Client: My target is a DUF1320 family protein from Magnetococcales, possibly just one domain of it.
Target sequence: MSYATTEQLLQWFGAAEVCEVAVPDDQVPIVAALLRLALAGQHDDSYSAAEWQAADAALLRIQTALQEAQHLMDSYLASRYPLPLSETVVNASPLPRMCATMALALLHDNRLPKALAQRQQQVLEWLQSLSAGKVELAPLLAQSGRVANGPEFVSGLRLFNHDTLRTFMR
Starting binder, 66 residues: DEELTDDEKALKAMFEANLDEMMEDFEYLLENEDDEEEIEEAMQRLREEFEEAEEFYLEELRELQQ

This is the structural model for those sequences.
């Protein structure tokens, strides 16, 4: 299971936008109510077969994006934390919302809005800080991979080509 | 902040990062959602989520200070 659920993604970012980006290009457009019914497993004959097919395809893309976001986040966590993390700690951390942000960014692909691109960059910076030991999830979770917490010089050159316009906007 | 141990600072930082994400999600929703009922439901969910996150933080903080 990913750090975030499809239901959380819909709640946090709005089902209308998620429907717009999650439906494959070769499928009919759907409305949020249909996606929620498909998520609940409540397929019936109030929508066309093509609409149900598009909703199911959108759900698969969402679930795949959430899984890929989890795998990316795990690549930052694995050196310092035993995986899987406990659900209690995950749900009290920013990880679910960060996962949902990354998944939504994946669904937008090459049409990523500027506001979402800024959030994606902030998530990536936080994950990099976590892997470097500059931030910790919880005291007990860092037992296997703790790195020195002392100051380290970080070259500006290693940071500049991966950021959007955030650095220039400061 | 002052007189917090390293473990207490980490716990507080995690709680604050979670709050930052809650607010970022809500601000994003406001920019993209026009339905007043959806916005009110999101505000109610945010309040509930904040209360749960704060309760977890305070319980863990108390245990660290014992």
């Amino acid at each position: 299971m990913s750090y975030a659920t499809t239901e959380q993604l819909l709640q946090w970012f709005g089902a209308a936008e998620v429907c717009e980006v999650a439906v494959p290009d070769d499928q009919v457009p759907i409305v949020a109510a249909l996606l929620r019914l498909a998520l609940a497993g409540q397929h019936d004959d109030s929508y066309s077969a093509a609409e149900w097919q598009a909703a199911d395809a959108a759900l698969l893309r969402i679930q795949t994006a959430l899984q890929e976001a989890q795998h990316l986040m795990d690549s930052y966590l694995a050196s310092r934390y035993p995986l899987p993390l406990s659900e209690t700690v995950v749900n009290a951390s920013p990880l679910p919302r960060m996962c949902a942000t990354m998944a939504l960014a994946l669904l937008h692909d090459n049409r990523l809005p500027k506001a979402l691109a800024q959030r994606q960059q902030q998530v990536l910076e936080w994950l990099q800080s976590l892997s470097a030991g500059k931030v910790e999830l919880a005291p007990l979770l860092a037992q296997s991979g703790r790195v020195a917490n002392g100051p380290e010089f970080v070259s500006g050159l290693r940071l500049f080509n991966h950021d959007t316009l955030r650095t220039f906007m400061r | 902040d002052e007189e917090l141990t390293d473990d207490e600072k980490a716990l507080k930082a995690m709680f604050e990062a979670n709050l930052d994400e809650m607010m970022e999600d809500f601000e994003y929703l406001l920019e993209n959602e026009d339905d007043e009922e959806e916005i009110e439901e999101a505000m109610q969910r945010l309040r509930e989520e904040f209360e749960e996150a704060e309760e977890f933080y305070l319980e863990e903080l108390r245990e660290l200070q014992q």
Where does the binder sit?

Consultant: Its two helices lie against a largely helical site that includes target W12, P94, R97 and R119. All structures and binding outcomes here are computed, not measured.

Client: Binder E49 hydrogen-bonds to target W12 and forms a salt bridge with R97, while binder L64 has no steady contact. Would E49->M with L64->V lose grip on the target?

Consultant: Yes, its predicted grip loosens greatly, and no reliable pose emerges. Methionine cannot pair with arginine's charge, a plausible cause, though the two changes are not separated.

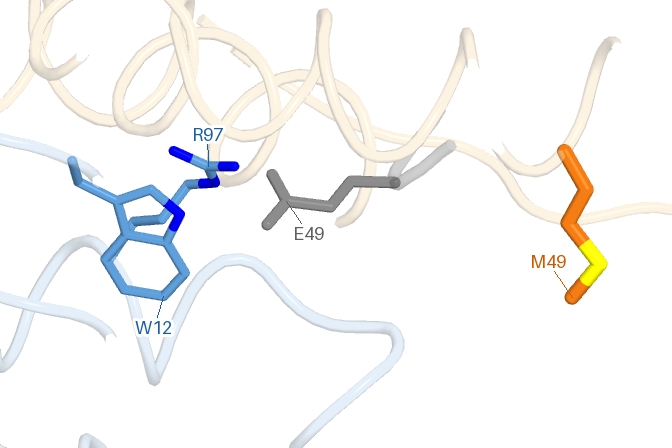
E49->M laid onto the earlier pose near target W12 and R97, with the old side chain gray, the new one orange and target residues blue. The close-ups each come from a single predicted structure, whose polar contacts are dashed; only those that persist from model to model count as bonds in the text.

Client: Binder E24 rests against target R119. Is it correct to say that E24->K outperforms the starting design?

Consultant: Correct, it is predicted to bind better and becomes the best design so far. The pose shifts, and K24 keeps the R119 contact while hydrogen-bonding to target Q122. That bond may help, and this spot apparently needs no acid despite the neighboring arginine.

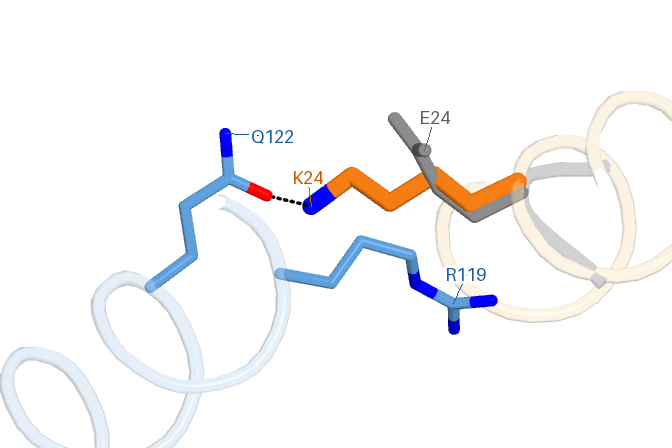
E24->K near target R119 and Q122, with the old binder laid onto the new pose.

Client: Binder A10 grazes target E136 and A138. What is the expected outcome of A10->E?

Consultant: Binding is likely much impaired relative to the best design so far, with no dependable pose. A larger, negative side chain may crowd this spot and repel target E136.

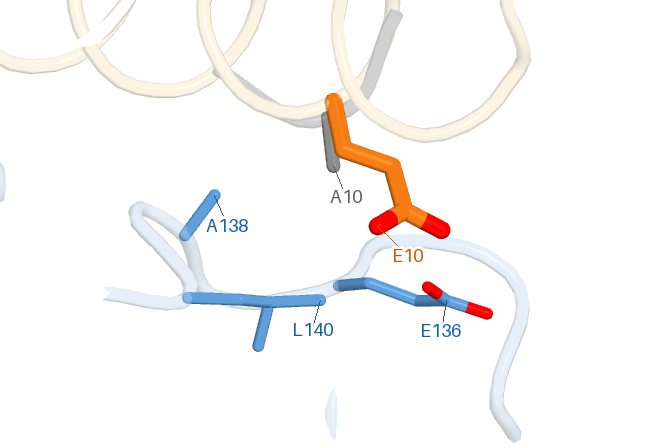
A10->E laid onto the earlier pose near target E136, A138 and L140.

Client: Binder R47 lies against target M169, and E49 still holds W12 and R97. Is the mutant with R47->T and E49->Q a poorer binder?

Consultant: Yes, far poorer in the prediction. In a shifted pose, T47 only brushes target F160 and L165, while Q49 hydrogen-bonds to Q11 and R97. Losing the salt bridge, the M169 contact or both could be responsible.

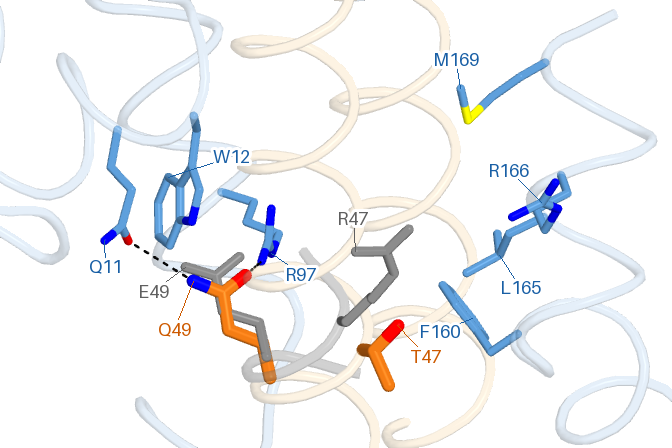
E49->Q and R47->T near target Q11, W12, R97, F160, L165 and M169.

Client: Binder L19 skims target F160, and K24 contacts R119 and Q122. Would L19->V with K24->L lose grip?

Consultant: No, the modelled grip tightens, making this the best design so far. The binder resettles, with V19 against target L165, L24 against R119 and binder N32 reaching target E17. The Q122 bond is gone, so it seems dispensable. Better nonpolar packing may explain the gain, but neither change can take sole credit.

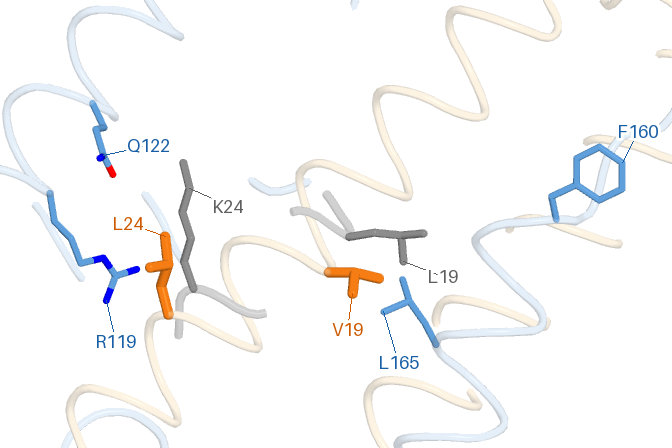
K24->L and L19->V near target R119, Q122, F160 and L165.

Client: Binder E8 has no lasting contact, and Y57 lightly touches target L159. Does E8->L with Y57->L outperform the best design so far?

Consultant: No, it is predicted to underperform badly. The pose moves, L8 meets target F153, L57 makes no steady contact, and binder N18 gains a hydrogen bond to the backbone of target A92. These contacts do not explain the drop.

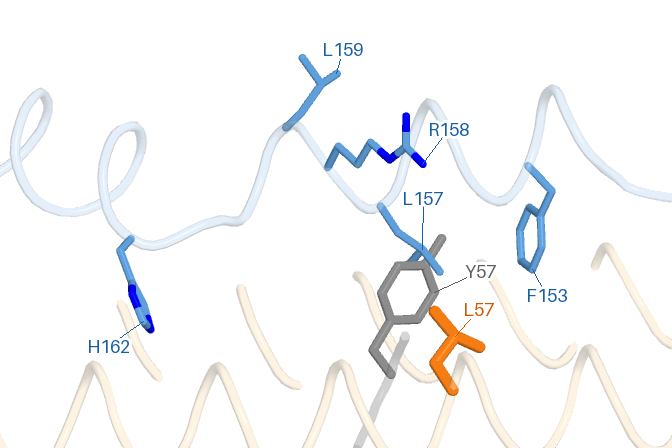
Y57->L near target L157, R158 and L159.

Client: Binder E60 sits against target L140. What should I expect from E60->L?

Consultant: Likely comparable binding, so it is not kept. As the pose shifts, L60 settles on target T88 and V89, and binder N18 bonds to the backbone of A92 and S93. However, binder D25 loses target F13 and binder N32 loses target E17, so gains and losses may cancel.

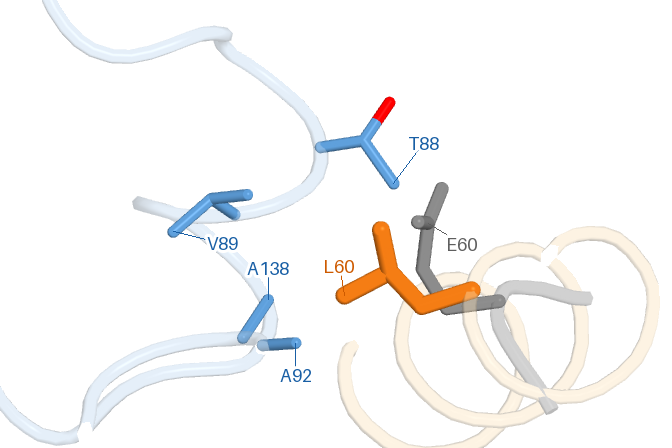
E60->L near target T88 and V89, with the old binder laid onto the new pose.

Client: Binder A17 touches target P94, N32 touches target E17, and E60 remains on L140. Is the mutant combining A17->V, N32->K and E60->L a poorer binder?

Consultant: No, it is predicted to be better, and all three are carried forward in the best design so far. In the adjusted pose, V17 spans target P94 and W126, and L60 lies on T88 and V89. K32 forms a salt bridge with target E17 and a hydrogen bond to F13's backbone. Since E60->L alone is neutral, the gain probably depends on valine's extra nonpolar surface, lysine's charge pairing or both.

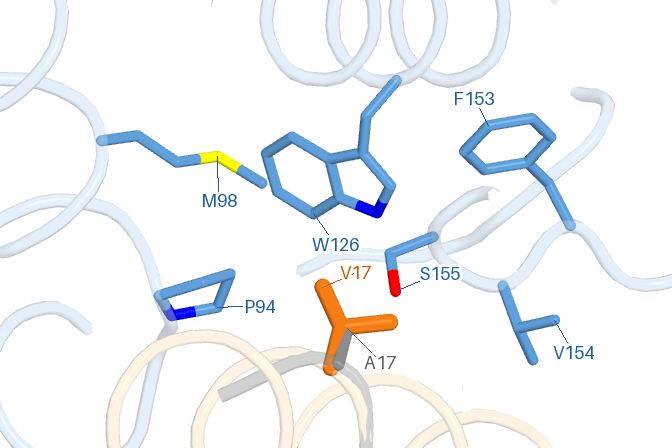
A17->V near target P94, M98 and W126.

Client: Binder E51 grazes target R166, F56 covers T88, N91 and A92, and L64 rests on L140. Would E51->Y, F56->V and L64->Y together loosen the grip?

Consultant: Yes, the computed grip loosens sharply. The pose shifts, Y51 has no steady partner, V56 retains only target A92, and Y64 stays on L140. Binder A10, K12 and M14 also lose contacts, although D25 and Y28 gain some. Valine's shorter reach may contribute, but no change is isolated.

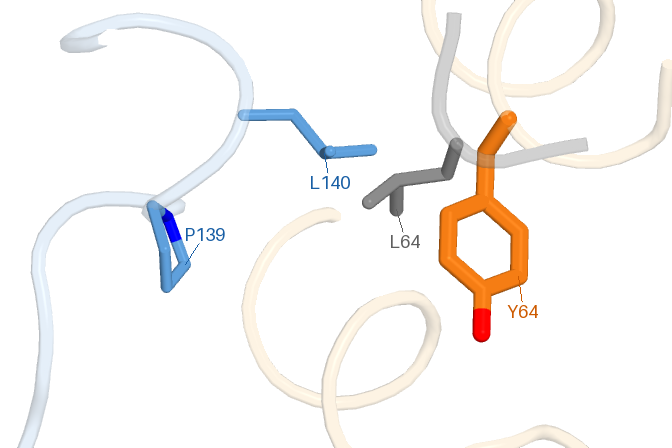
L64->Y near target P139 and L140.

Client: Binder L11 brushes target L137 and P139. N18 lies against S93 and P94, bonding to the backbone of A92 and S93. D20 touches R158 and bonds to the backbone of L159 and F160. Does the mutant with L11->W, N18->R and D20->W outperform the best design so far?

Consultant: No, it falls far short in the prediction, and its placement is uncertain. Short polar side chains suit close bonding to a backbone, so bulky replacements at binder 18 and 20 may break those bonds or clash. W11 could also contribute.

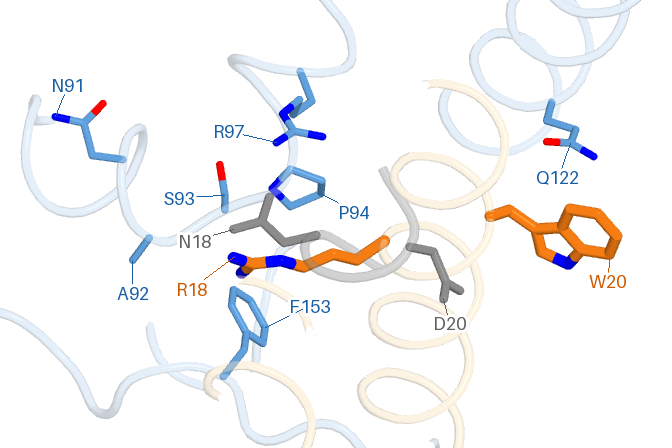
N18->R and D20->W near target A92, S93, P94, Q122 and F153.

Client: Binder E63 only just reaches target L140. What is the outlook for E63->K?

Consultant: Binding is likely comparable, and the change is not adopted. K63 skims L140 too, while binder A13 gains target P151 and binder K12 loses H162. This position seems too peripheral for its charge to matter.

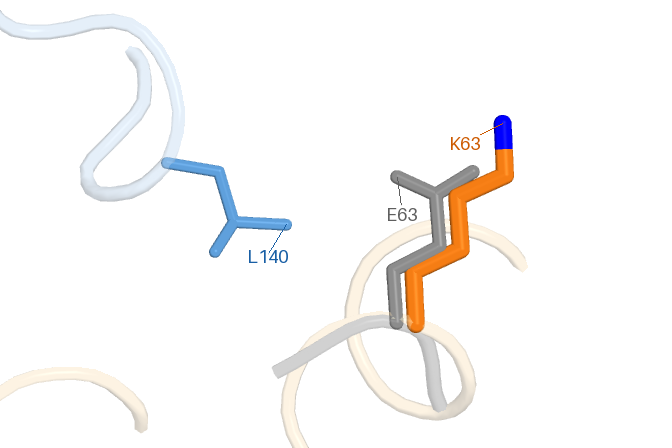
E63->K beside target L140.

Client: Binder D6 grazes target R146. D25 touches W12 and forms salt bridges with R97 and R119. R45 lies against Q11 and bonds to its backbone. Is the mutant with D6->E, D25->F and R45->M a poorer binder?

Consultant: Yes, it is expected to be much poorer. In a displaced pose, E6 has no steady contact, F25 lies against target W12, F13, R97 and R119, and M45 against Q11 and W12. Both salt bridges and the backbone bond disappear, and binder D7 and A10 lose contacts. The added nonpolar packing probably cannot make up for those losses.

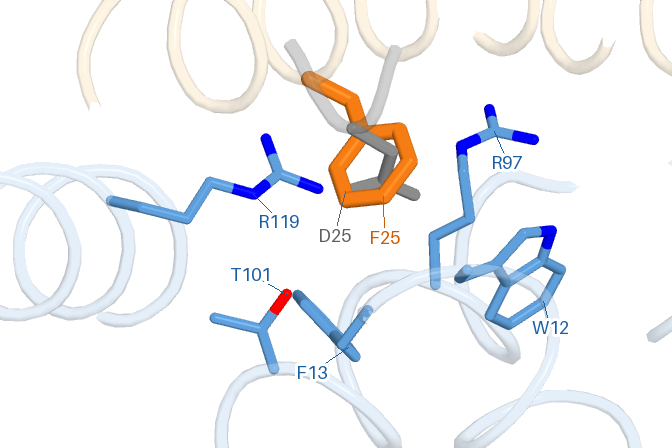
D25->F near target W12, F13, R97 and R119.

Client: Binder R47 touches target M169 and bonds to its backbone, while F56 covers T88, N91 and A92. Would R47->K with F56->E lose grip?

Consultant: No, the predicted grip stays about the same, so neither is kept. K47 retains the M169 contact without the bond. E56 keeps all three neighbors and hydrogen-bonds to target T88, suggesting that reach matters more here than an aromatic ring.

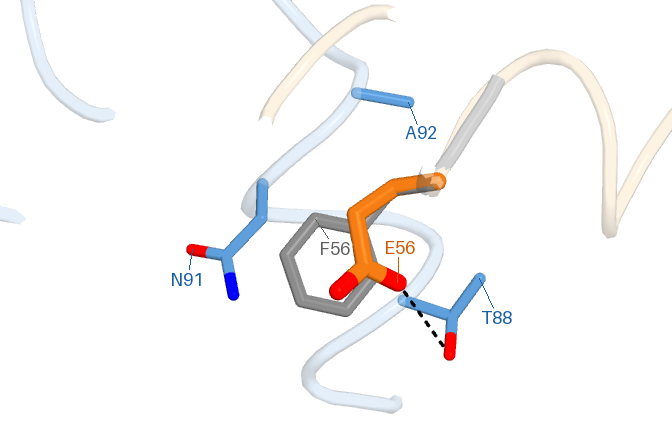
F56->E near target T88, N91 and A92.

Client: Binder M14 nestles against target A92, S93, P94 and L137. N18 bonds to the backbone of A92 and S93, and R45 to that of Q11. Do M14->S, N18->R and R45->H together outperform the best design so far?

Consultant: No, the mutant is predicted to do far worse and has no credible pose. Serine likely gives up methionine's packing, and the other changes may sacrifice backbone bonds. Both mutants containing N18->R fare badly, but neither tests it alone.

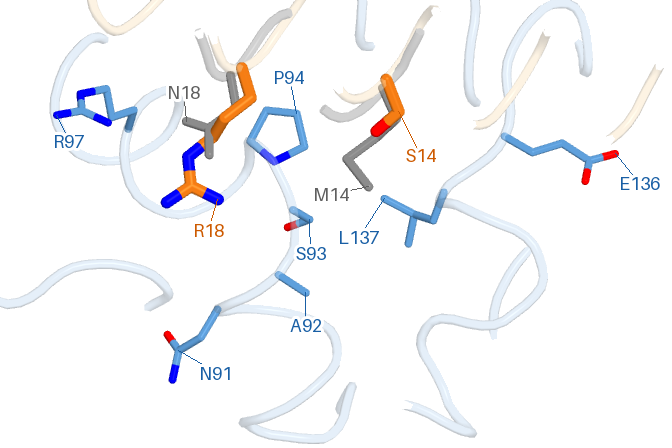
N18->R and M14->S near target A92, S93, P94 and L137.

Client: Binder E49 still bonds to target W12 and pairs with R97. What is expected of E49->Y alone?

Consultant: Binding is likely severely impaired, with no trustworthy pose. This isolates the position. Together with the methionine and glutamine mutants, it suggests that the negative charge facing R97 matters, though tyrosine's bulk may also hurt.

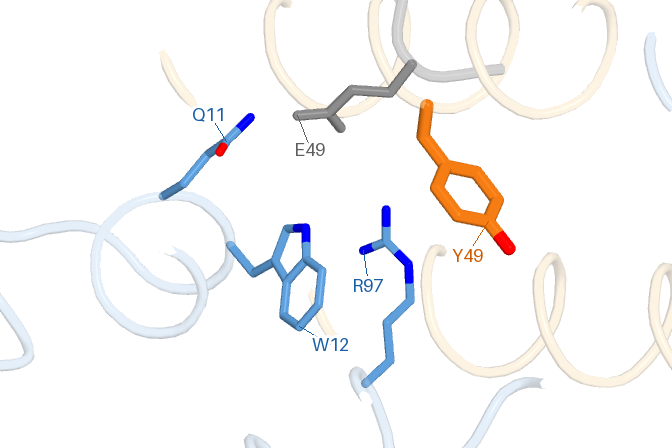
E49->Y near target Q11, W12 and R97.

Client: Binder M22 rests on target R97, and M23 on F160, L165 and F168. Is M22->K with M23->F a poorer binder?

Consultant: Yes, a far poorer one by prediction, with no well-defined pose. Lysine may repel R97, and a rigid ring may not fit where flexible methionine does. Either could be the cause.

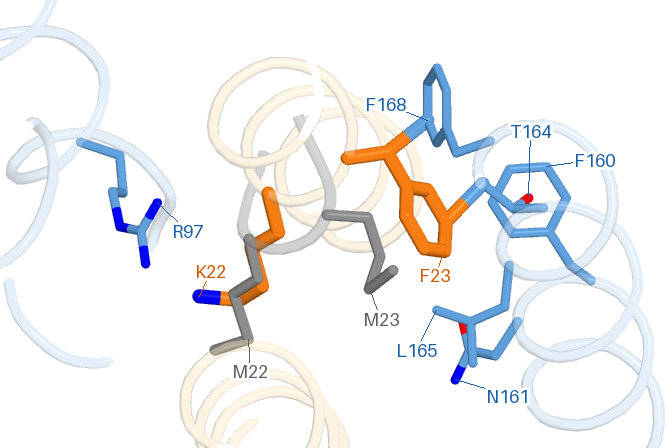
M23->F and M22->K near target R97, F160, L165 and F168.

Client: Which design is best overall?

Consultant: The one carrying A17->V, L19->V, E24->L, N32->K and E60->L. It is predicted to bind far better than the start, with a confidently modelled interface.
Its sequence: DEELTDDEKALKAMFEVNVDEMMLDFEYLLEKEDDEEEIEEAMQRLREEFEEAEEFYLELLRELQQ

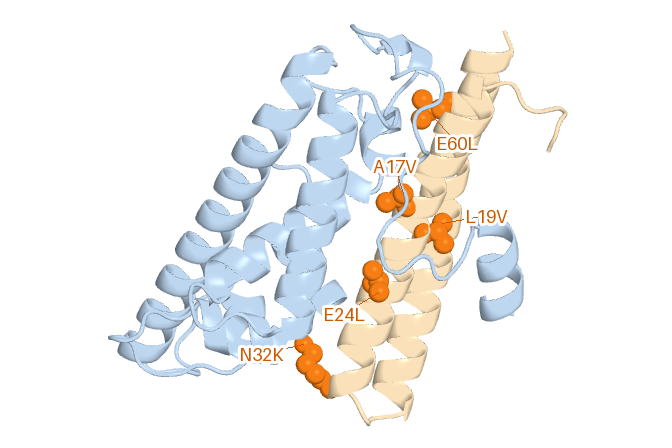
The whole final complex, with the target pale blue, the binder pale orange and side chains that differ from the start as orange spheres.

Client: What does this target want from a binder?

Consultant: The predictions favor acids facing target R97 and R119, at binder E21, D25 and E49, with the most direct evidence for E49. They favor short polar residues at binder 18 and 20 for backbone hydrogen bonds, R45 bonding to target Q11's backbone, and K32 pairing with target E17.

Around these, they favor modestly sized nonpolar side chains: binder M14 and V17 by target P94, V19 and M23 by F160 and L165, M22 on R97, and L24 on R119. Binder 56 appears to accept a polar residue with enough reach, while 60 and 63 each tolerate a quite different side chain.

They argue against an acid at binder 10, where small alanine fits, and against trading salt bridges for nonpolar bulk. Large residues at 18, 20 or 23, serine at 14 and a positive charge at 22 also look risky, though those changes appear only in combinations.